# Designing a minibinder against Chitinophaga RlpA

The starting design was a 64-residue minibinder set against RlpA, a probable endolytic peptidoglycan transglycosylase from Chitinophaga.

Target: MLTGKAGREHTGDEVTVVVPEKKKETGARGVASYYADKFNGRLTANGEVFSNSKMTAAHNTLPLGTYVKVTNLRNGHSVIVRITDRLHRENTRIIDLTKAAARKLGFLTRGLTRVRVETI

Starting design: QPDYNQMTADDIRQMFRRFRREGLPIGENLPEIPSKVPLSQRMLDLILAVEDEEEARVAAEAAQ

Folding the sequences together gives this model.
Amino acid sequence: MLTGKAGREHTGDEVTVVVPEKKKETGARGVASYYADKFNGRLTANGEVFSNSKMTAAHNTLPLGTYVKVTNLRNGHSVIVRITDRLHRENTRIIDLTKAAARKLGFLTRGLTRVRVETI
Amino acid sequence: QPDYNQMTADDIRQMFRRFRREGLPIGENLPEIPSKVPLSQRMLDLILAVEDEEEARVAAEAAQ
């Protein structure tokens, strides 16, 4: 009844088959910003109408429709947003948020903050 | 249009002082947000450092 075997029973073949490449990351870090209001009404990469009042974001590599938890590393606050758009690929920011998300994260007045982004 | 990616820390400090004098919210008026030029990682880090510096200075003055 040694837990030595049991504790790691969540083995699922996935661990042995796929050599996990996702799921275990602690979240990618980077700098976040938010959209200017002039983008309201434009179509995003996934075809939705953009609004700074929604809880959405742009990210370059996660699939459109992915939900992520974004944590503001300066204050520890978090939000959940849906990826609906892309940044320019040469952009160095990890994510651009709506103003609604930035307000809840507490960086609206700063304009930029360091964040962690984790898929959920 | 000037290359914002070549601003010094002093340039950023002057820009923030101007925003404060004119009553312009810094977050909405940072070059990246109002401009179309992507900022380099160096510039992003520099802006964040200057913001931390300005917040510390304001907090110290308020404690006087």
């Amino acid at each position: 009844m040694l837990t030595g075997k049991a504790g790691r029973e969540h083995t699922g073949d996935e661990v042995t088959v796929v050599v996990p490449e996702k799921k275990k990351e602690t979240g990618a870090r980077g700098v976040a910003s938010y959209y200017a209001d002039k983008f309201n009404g434009r179509l995003t990469a996934n075809g939705e109408v953009f609004s700074n009042s929604k809880m959405t974001a742009a990210h370059n590599t996660l699939p459109l429709g992915t939900y992520v938890k974004v944590t503001n590393l300066r204050n520890g606050h978090s939000v959940i947003v849906r990826i609906t758009d892309r940044l320019h690929r040469e952009n160095t920011r990890i994510i651009d948020l709506t103003k609604a998300a930035a307000r809840k994260l507490g960086f609206l007045t700063r304009g930029l903050t360091r964040v962690r982004v984790e898929t959920i | 249009q000037p290359d914002y990616n070549q601003m010094t820390a002093d340039d950023i400090r002057q820009m923030f002082r101007r925003f404060r004098r004119e009553g312009l919210p810094i977050g909405e008026n940072l070059p990246e947000i109002p401009s179309k030029v992507p900022l380099s990682q160096r510039m992003l880090d520099l802006i964040l450092a200057v913001e931390d510096e300005e917040e510390a200075r304001v907090a110290a003055e308020a404690a006087q």

The binder's helix 2 lay across target Y34, A36 and R93, and a loop hydrogen-bonded to target T92. Helix 3 placed L44, I47 and L48 around target L112, while its acidic side chains met target R74, R110 and R114. All structures and binding changes below were computed, with nothing measured in a laboratory.

## Variant 1

The L30M/E51Q/D52N/E55N variant was predicted to bind far less strongly than the starting design. It could not be placed reliably on the target. Neutral amides cannot make the salt bridges that the binder's acids had formed with target R74 and R110, a plausible cause, although L30M may have contributed.

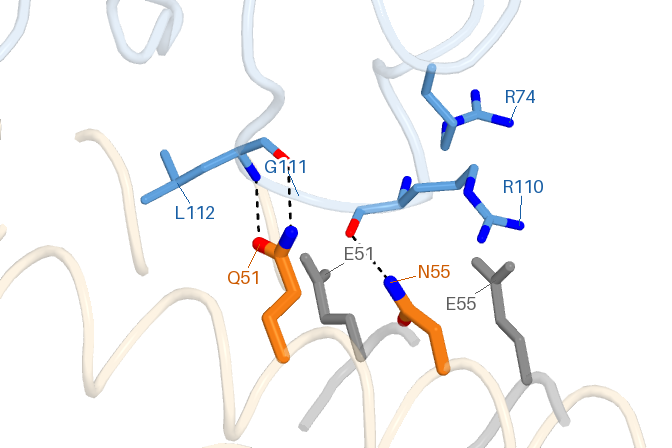
E51Q and E55N near target R74 and R110, with old side chains gray, new ones orange and target residues blue. In every panel, a dashed line is a polar contact in that particular model; the text counts only contacts that most of the models share.

## Variant 2

Binding-wise, E51D was modelled as severely impaired relative to the start. Binder E51 had rested against target R110 in a salt bridge. Aspartate keeps the charge on a shorter arm, but with no dependable pose, the contacts could not explain the loss.

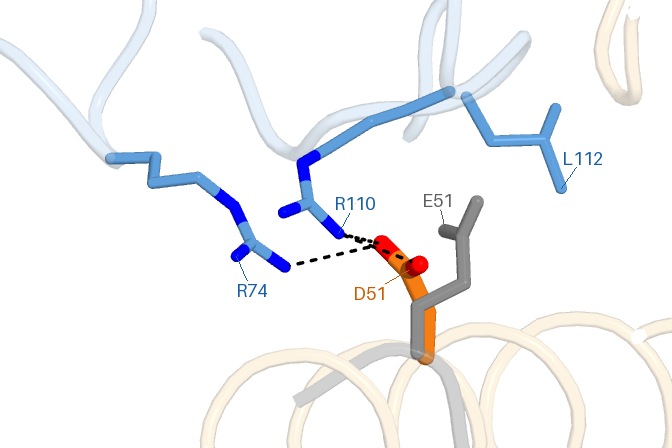
E51D beside target R74, R110 and L112.

## Variant 3

By the model's reckoning, I33F/P34W/K36H/E51Y was a far weaker binder than the start. Binder I33 had touched target Y34 and A36, whereas F33, W34 and H36 found no lasting partners. Binder Y51 hydrogen-bonded to the target's T109 backbone but gave up the salt bridge to R110. The added bulk apparently bought little packing.

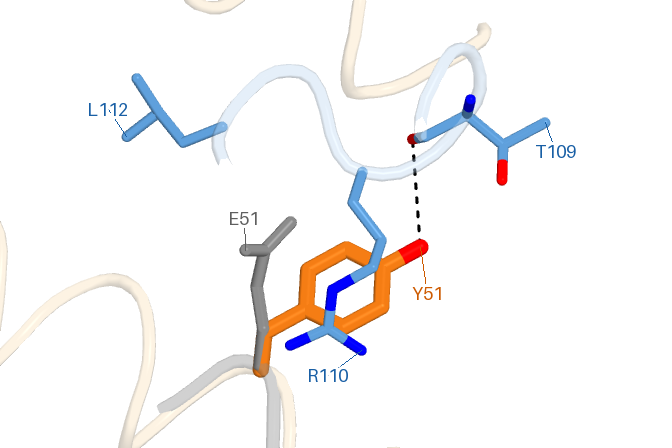
E51Y beside target T109, R110 and L112.

## Variant 4

The N5D/E32A/K36T/E51M variant was expected to bind less strongly than the start. Binder position 5 stayed off the interface, while T36 removed a positive charge near target K38 and touched target F39. However, binder A32 and M51 forfeited salt bridges to target R93 and R110, which may have outweighed that relief.

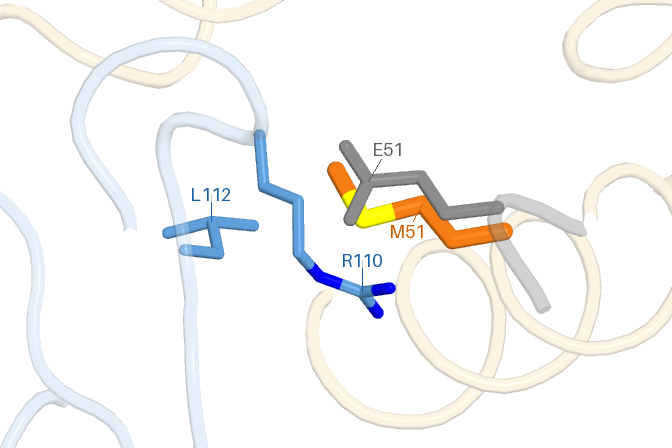
E51M beside target R110 and L112.

## Variant 5

Predicted binding improved with P34I/K36N/P38V/Q41E, which became the best design so far. Where the binder's prolines had only grazed the surface, I34 lay against target R93 and V38 against target H88 and E90. Binder N36 replaced a like-charge encounter with a hydrogen bond to target K38, and E41 merely brushed target T92. Better packing and less repulsion could both have helped, but no substitution was isolated.

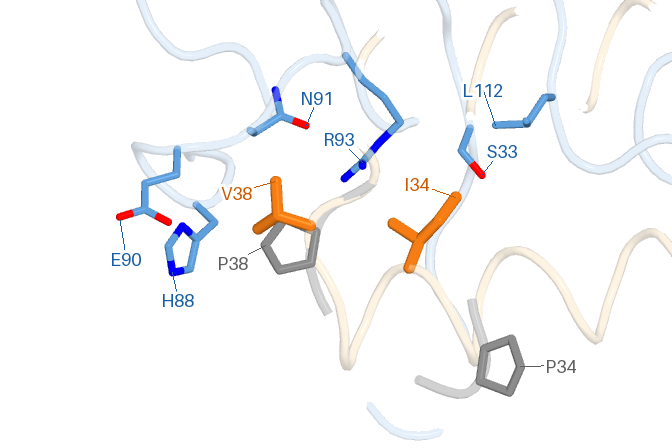
P34I and P38V near target H88, E90 and R93, with the old binder laid onto the new pose.

## Variant 6

The model rated E51D, now made on variant 5, a weaker binder than that design. Binder D51 kept the salt bridge to target R110 and added one to target R74, while binder E55 lost its own to R74. Binder P31 and V38 also lost some packing, so the shorter acid may have rearranged contacts at a net cost.

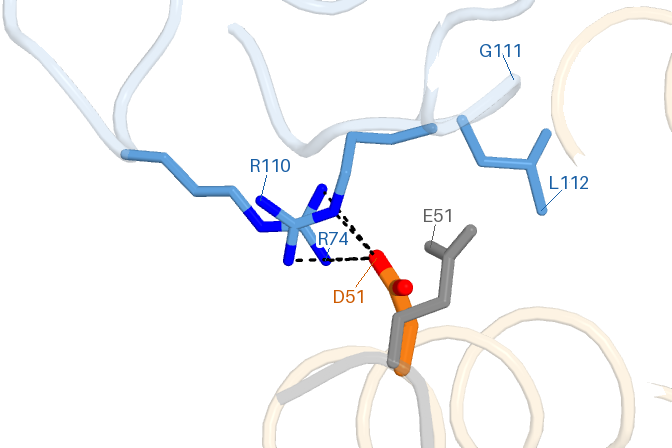
E51D among target R74, R110, G111 and L112.

## Variant 7

The D45N/L48Y variant was predicted to bind much less strongly than variant 5. Binder N45 lost the salt bridge to target R114. Binder L48 had nestled among target V31, L112 and R114; tyrosine instead reached target R74 and hydrogen-bonded to T113 and the L112 backbone. The binder shifted, perhaps because the ring did not fit the leucine's site.

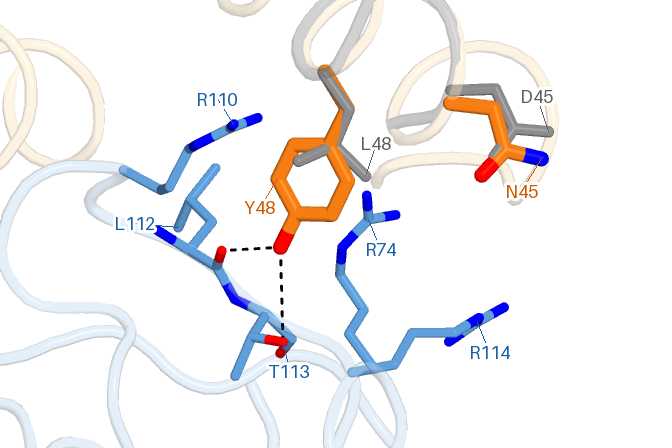
L48Y and D45N near target R74, T113 and R114, with the old binder laid onto the new pose.

## Variant 8

In computed binding, L30Y was badly impaired against variant 5. Tyrosine retained leucine's contacts with target G111 and L112 and added R110. Elsewhere, binder N36 lost its hydrogen bond to target K38 and binder V38 left target H88, suggesting that the larger ring disturbed the binder's seating.

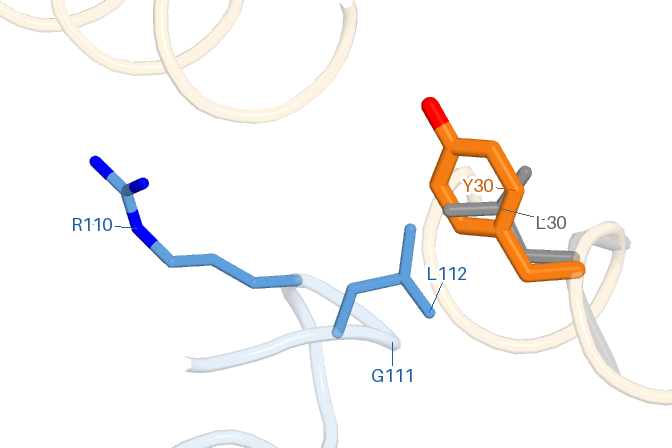
L30Y beside target R110, G111 and L112.

## Variant 9

By the model's estimate, E28Y/L30I/P31Q/S40V bound far more weakly than variant 5. No trustworthy pose emerged. Binder E28 had paired with target K99, and P31 had covered target Y34 and A36, so lost charge or lost nonpolar packing might be responsible.

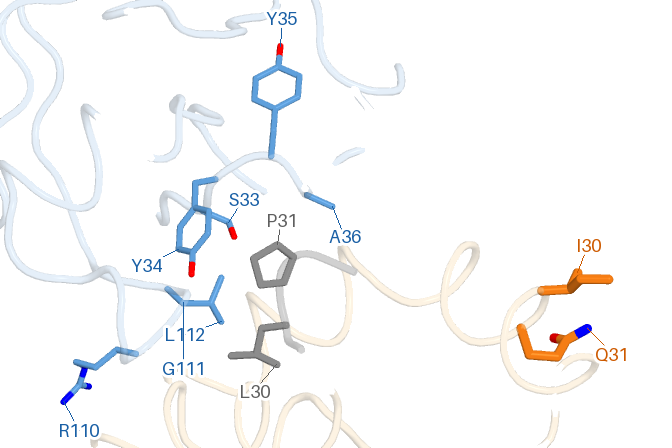
P31Q and L30I near target Y34, A36 and L112, with the variant laid onto the earlier pose.

## Variant 10

The I26F/G27K/L30Q/D45Y variant was expected to bind far less strongly than variant 5. Its placement was uncertain. Binder G27 had hydrogen-bonded backbone to backbone with target T109, an approach that may leave no room for lysine. The substitutions also removed the leucine beside target L112 and the acid facing target R114.

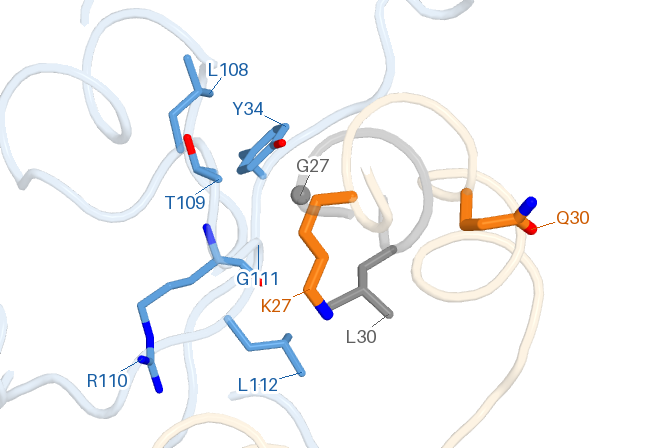
G27K and L30Q near target Y34, T109 and L112.

## Variant 11

Binding-wise, L44V/D52E was predicted to fall far below variant 5. Binder L44 had spanned target V31, T92 and L112, of which the shorter valine reached only V31. Binder E52 only skimmed target R110, where aspartate had made a salt bridge. Side-chain length seemingly mattered at one or both positions.

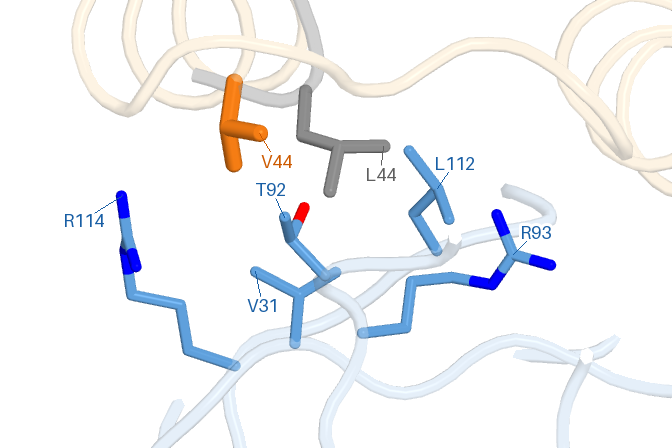
L44V near target V31, T92 and L112.

## Variant 12

The model judged V38E/L48I a stronger binder than variant 5, making it the best design so far. In the binder's loop, V38 had offered only packing; E38 lay against target E90 and N91 and formed a salt bridge with target R93. Binder I48 kept leucine's partners, target V31, L112 and R114. The new charge pair is a plausible explanation, although isoleucine's shape may also have helped.

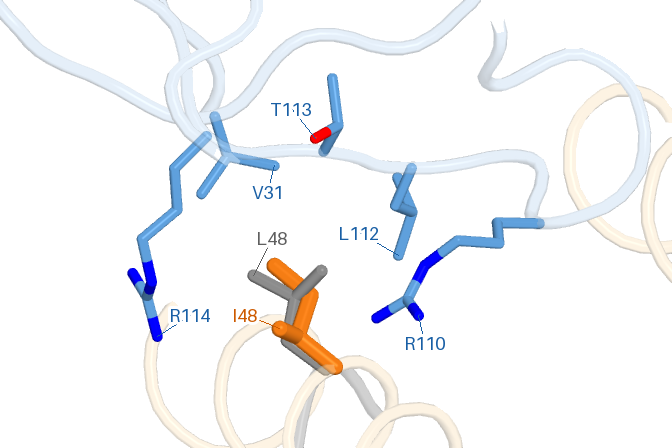
L48I among target V31, L112, T113 and R114.

## Variant 13

The P31V variant was predicted to bind more strongly than variant 12 and was carried forward. Proline had touched target Y34 and A36, and valine extended that contact to Y35. Binder E28 gained a backbone hydrogen bond to target Y34, while binder L30 left target G111 and L112. Valine probably suited this aromatic stretch, and removing proline may have eased helix 2.

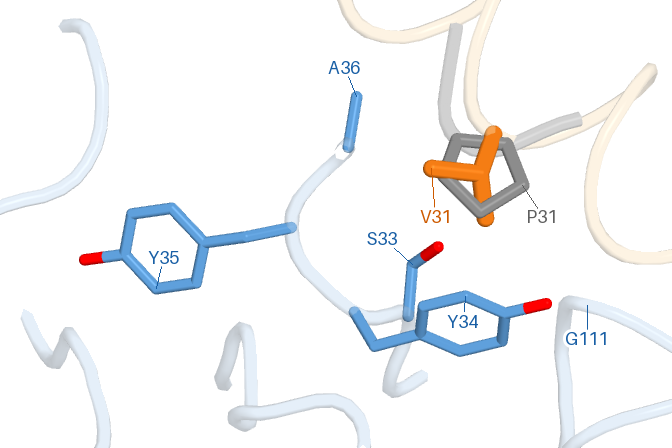
P31V beside target Y34, Y35 and A36.

## Variant 14

Modelled binding was greatly impaired in G27F/V31M/S40Y/L44S compared with variant 13. The binder had no reliable placement. Phenylalanine may have crowded the backbone contact with target T109, and serine removed a nonpolar side chain from beside target V31 and L112, but the effects could not be separated.

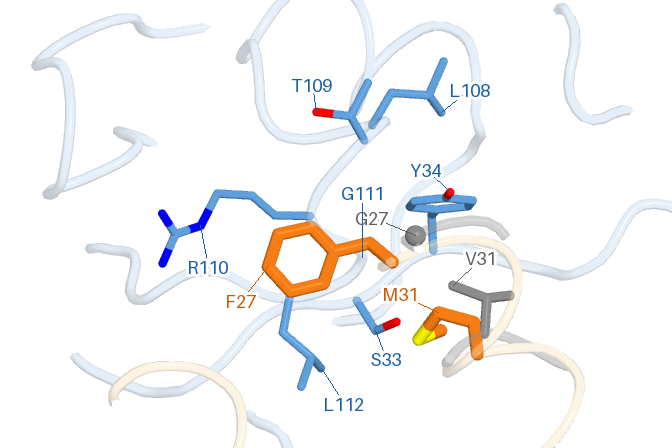
Binder V31M and G27F near target Y34 and T109, with the variant laid onto the earlier pose.

## Variant 15

By the model's reckoning, E41D was about as good a binder as variant 13, which stayed the best design so far. Aspartate kept glutamate's contact with target T92 and added a hydrogen bond. Possibly offsetting this, binder L44 left T92 and binder E38 lost its salt bridge to target R93.

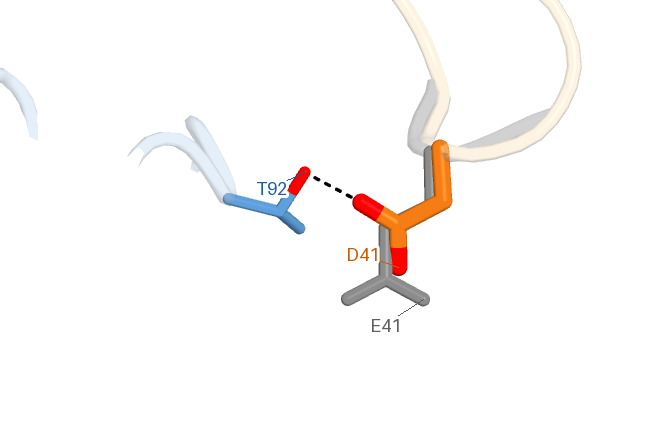
E41D beside target T92.

## Variant 16

The E32K/E51N variant was expected to bind about as strongly as variant 13 and was not kept. Binder K32 lost the salt bridge to target K38, and N51 still touched target R110 but without pairing charges. The contacts did not explain why these losses cost so little.

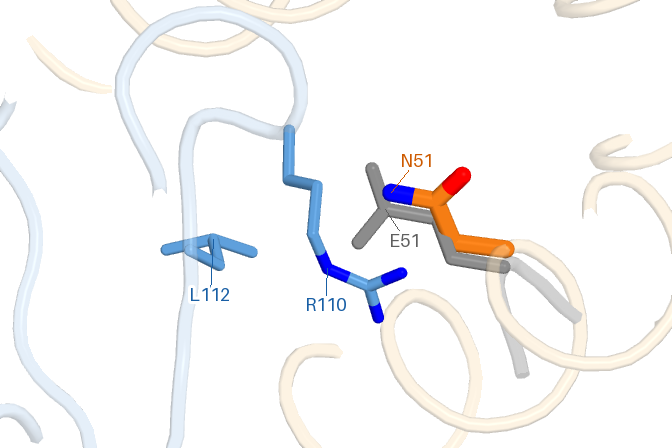
E51N beside target R110 and L112.

## Variant 17

Computed binding was essentially unchanged by the binder's V31T, so variant 13 remained. Of target Y34, Y35 and A36, threonine retained only Y34, while binder G27 gained a backbone hydrogen bond to that residue. Threonine's valine-like branching may have made it an adequate substitute.

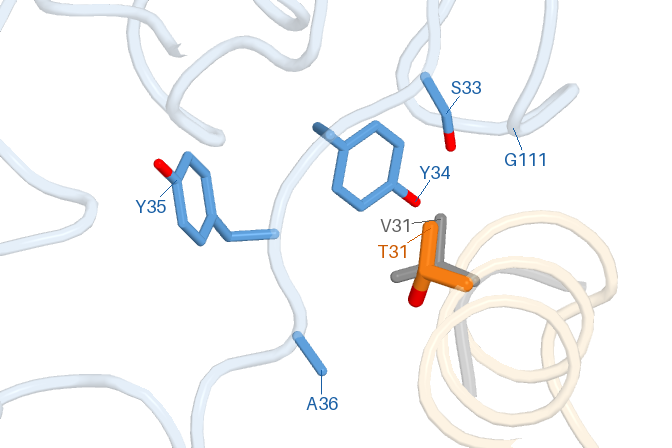
Binder V31T beside target Y34, Y35 and A36.

## Variant 18

The model put E38R/E51D roughly level with variant 13, which was retained. Binder R38 exchanged the salt bridge to target R93 for one to target E90 and hydrogen-bonded to target H88, suggesting that this mixed-charge loop accepts either sign. Binder D51 again paired with target R74 and R110, while binder E55 lost R74. The substitutions could have been neutral or compensating.

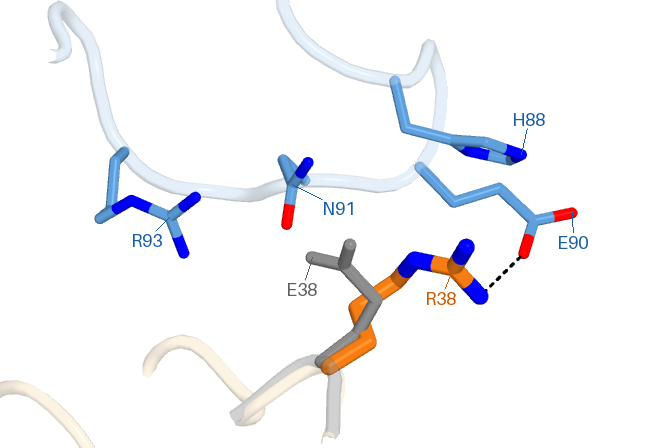
E38R among target H88, E90, N91 and R93.

## Variant 19

The E32D variant was predicted to bind about as strongly as variant 13 and was not adopted. The shorter acid lost glutamate's salt bridge to target K38 and found no other stable partner, implying that this pairing contributed little.

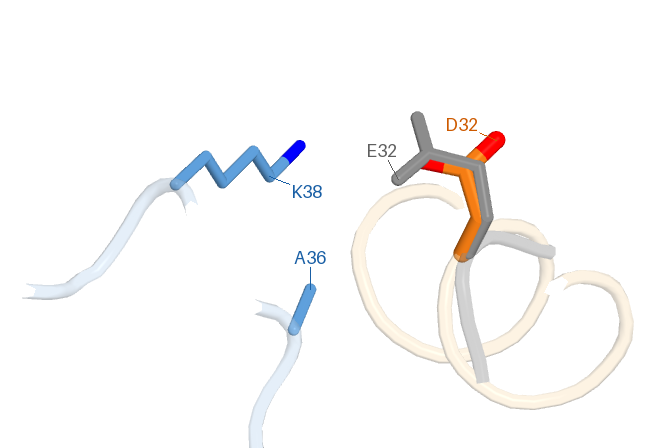
E32D near target A36 and K38.

## What the target wants from a binder

Variant 13 was the best design overall, with a confidently modelled interface and far better predicted binding than the start. Its net substitutions were P31V/P34I/K36N/P38E/Q41E/L48I.

Final design: QPDYNQMTADDIRQMFRRFRREGLPIGENLVEIISNVELSERMLDLIIAVEDEEEARVAAEAAQ

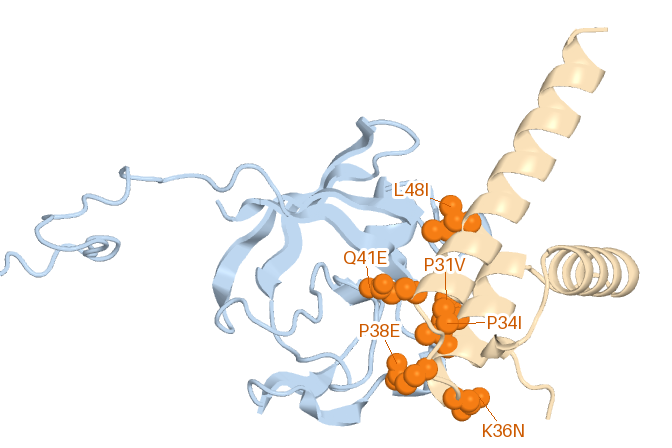
The final complex, with the target pale blue, the binder pale orange and side chains that differ from the start as orange spheres.

The predictions favored aliphatic side chains at binder positions 34, 44, 47 and 48 around target L112, bordered by acids at 45, 51, 52 and 55 facing target R74, R110 and R114. They also favored a small branched residue at binder 31 against target Y34, and designs that kept G27 beside target T109 and E28 beside target K99. A neutral hydrogen-bonding residue at binder 36 and a long charged one at 38 appeared to suit the target's loops, though neither was tested alone. Binder positions 32 and 41 tolerated the changes tried in the final design, as did 51 in combination, although aspartate there had hurt earlier designs.

The predictions argued against tyrosine at binder 30. Less certainly, since these substitutions came in groups, they also argued against bulk at 27, a ring at 48, a smaller residue at 44 and stripping the acids from helix 3.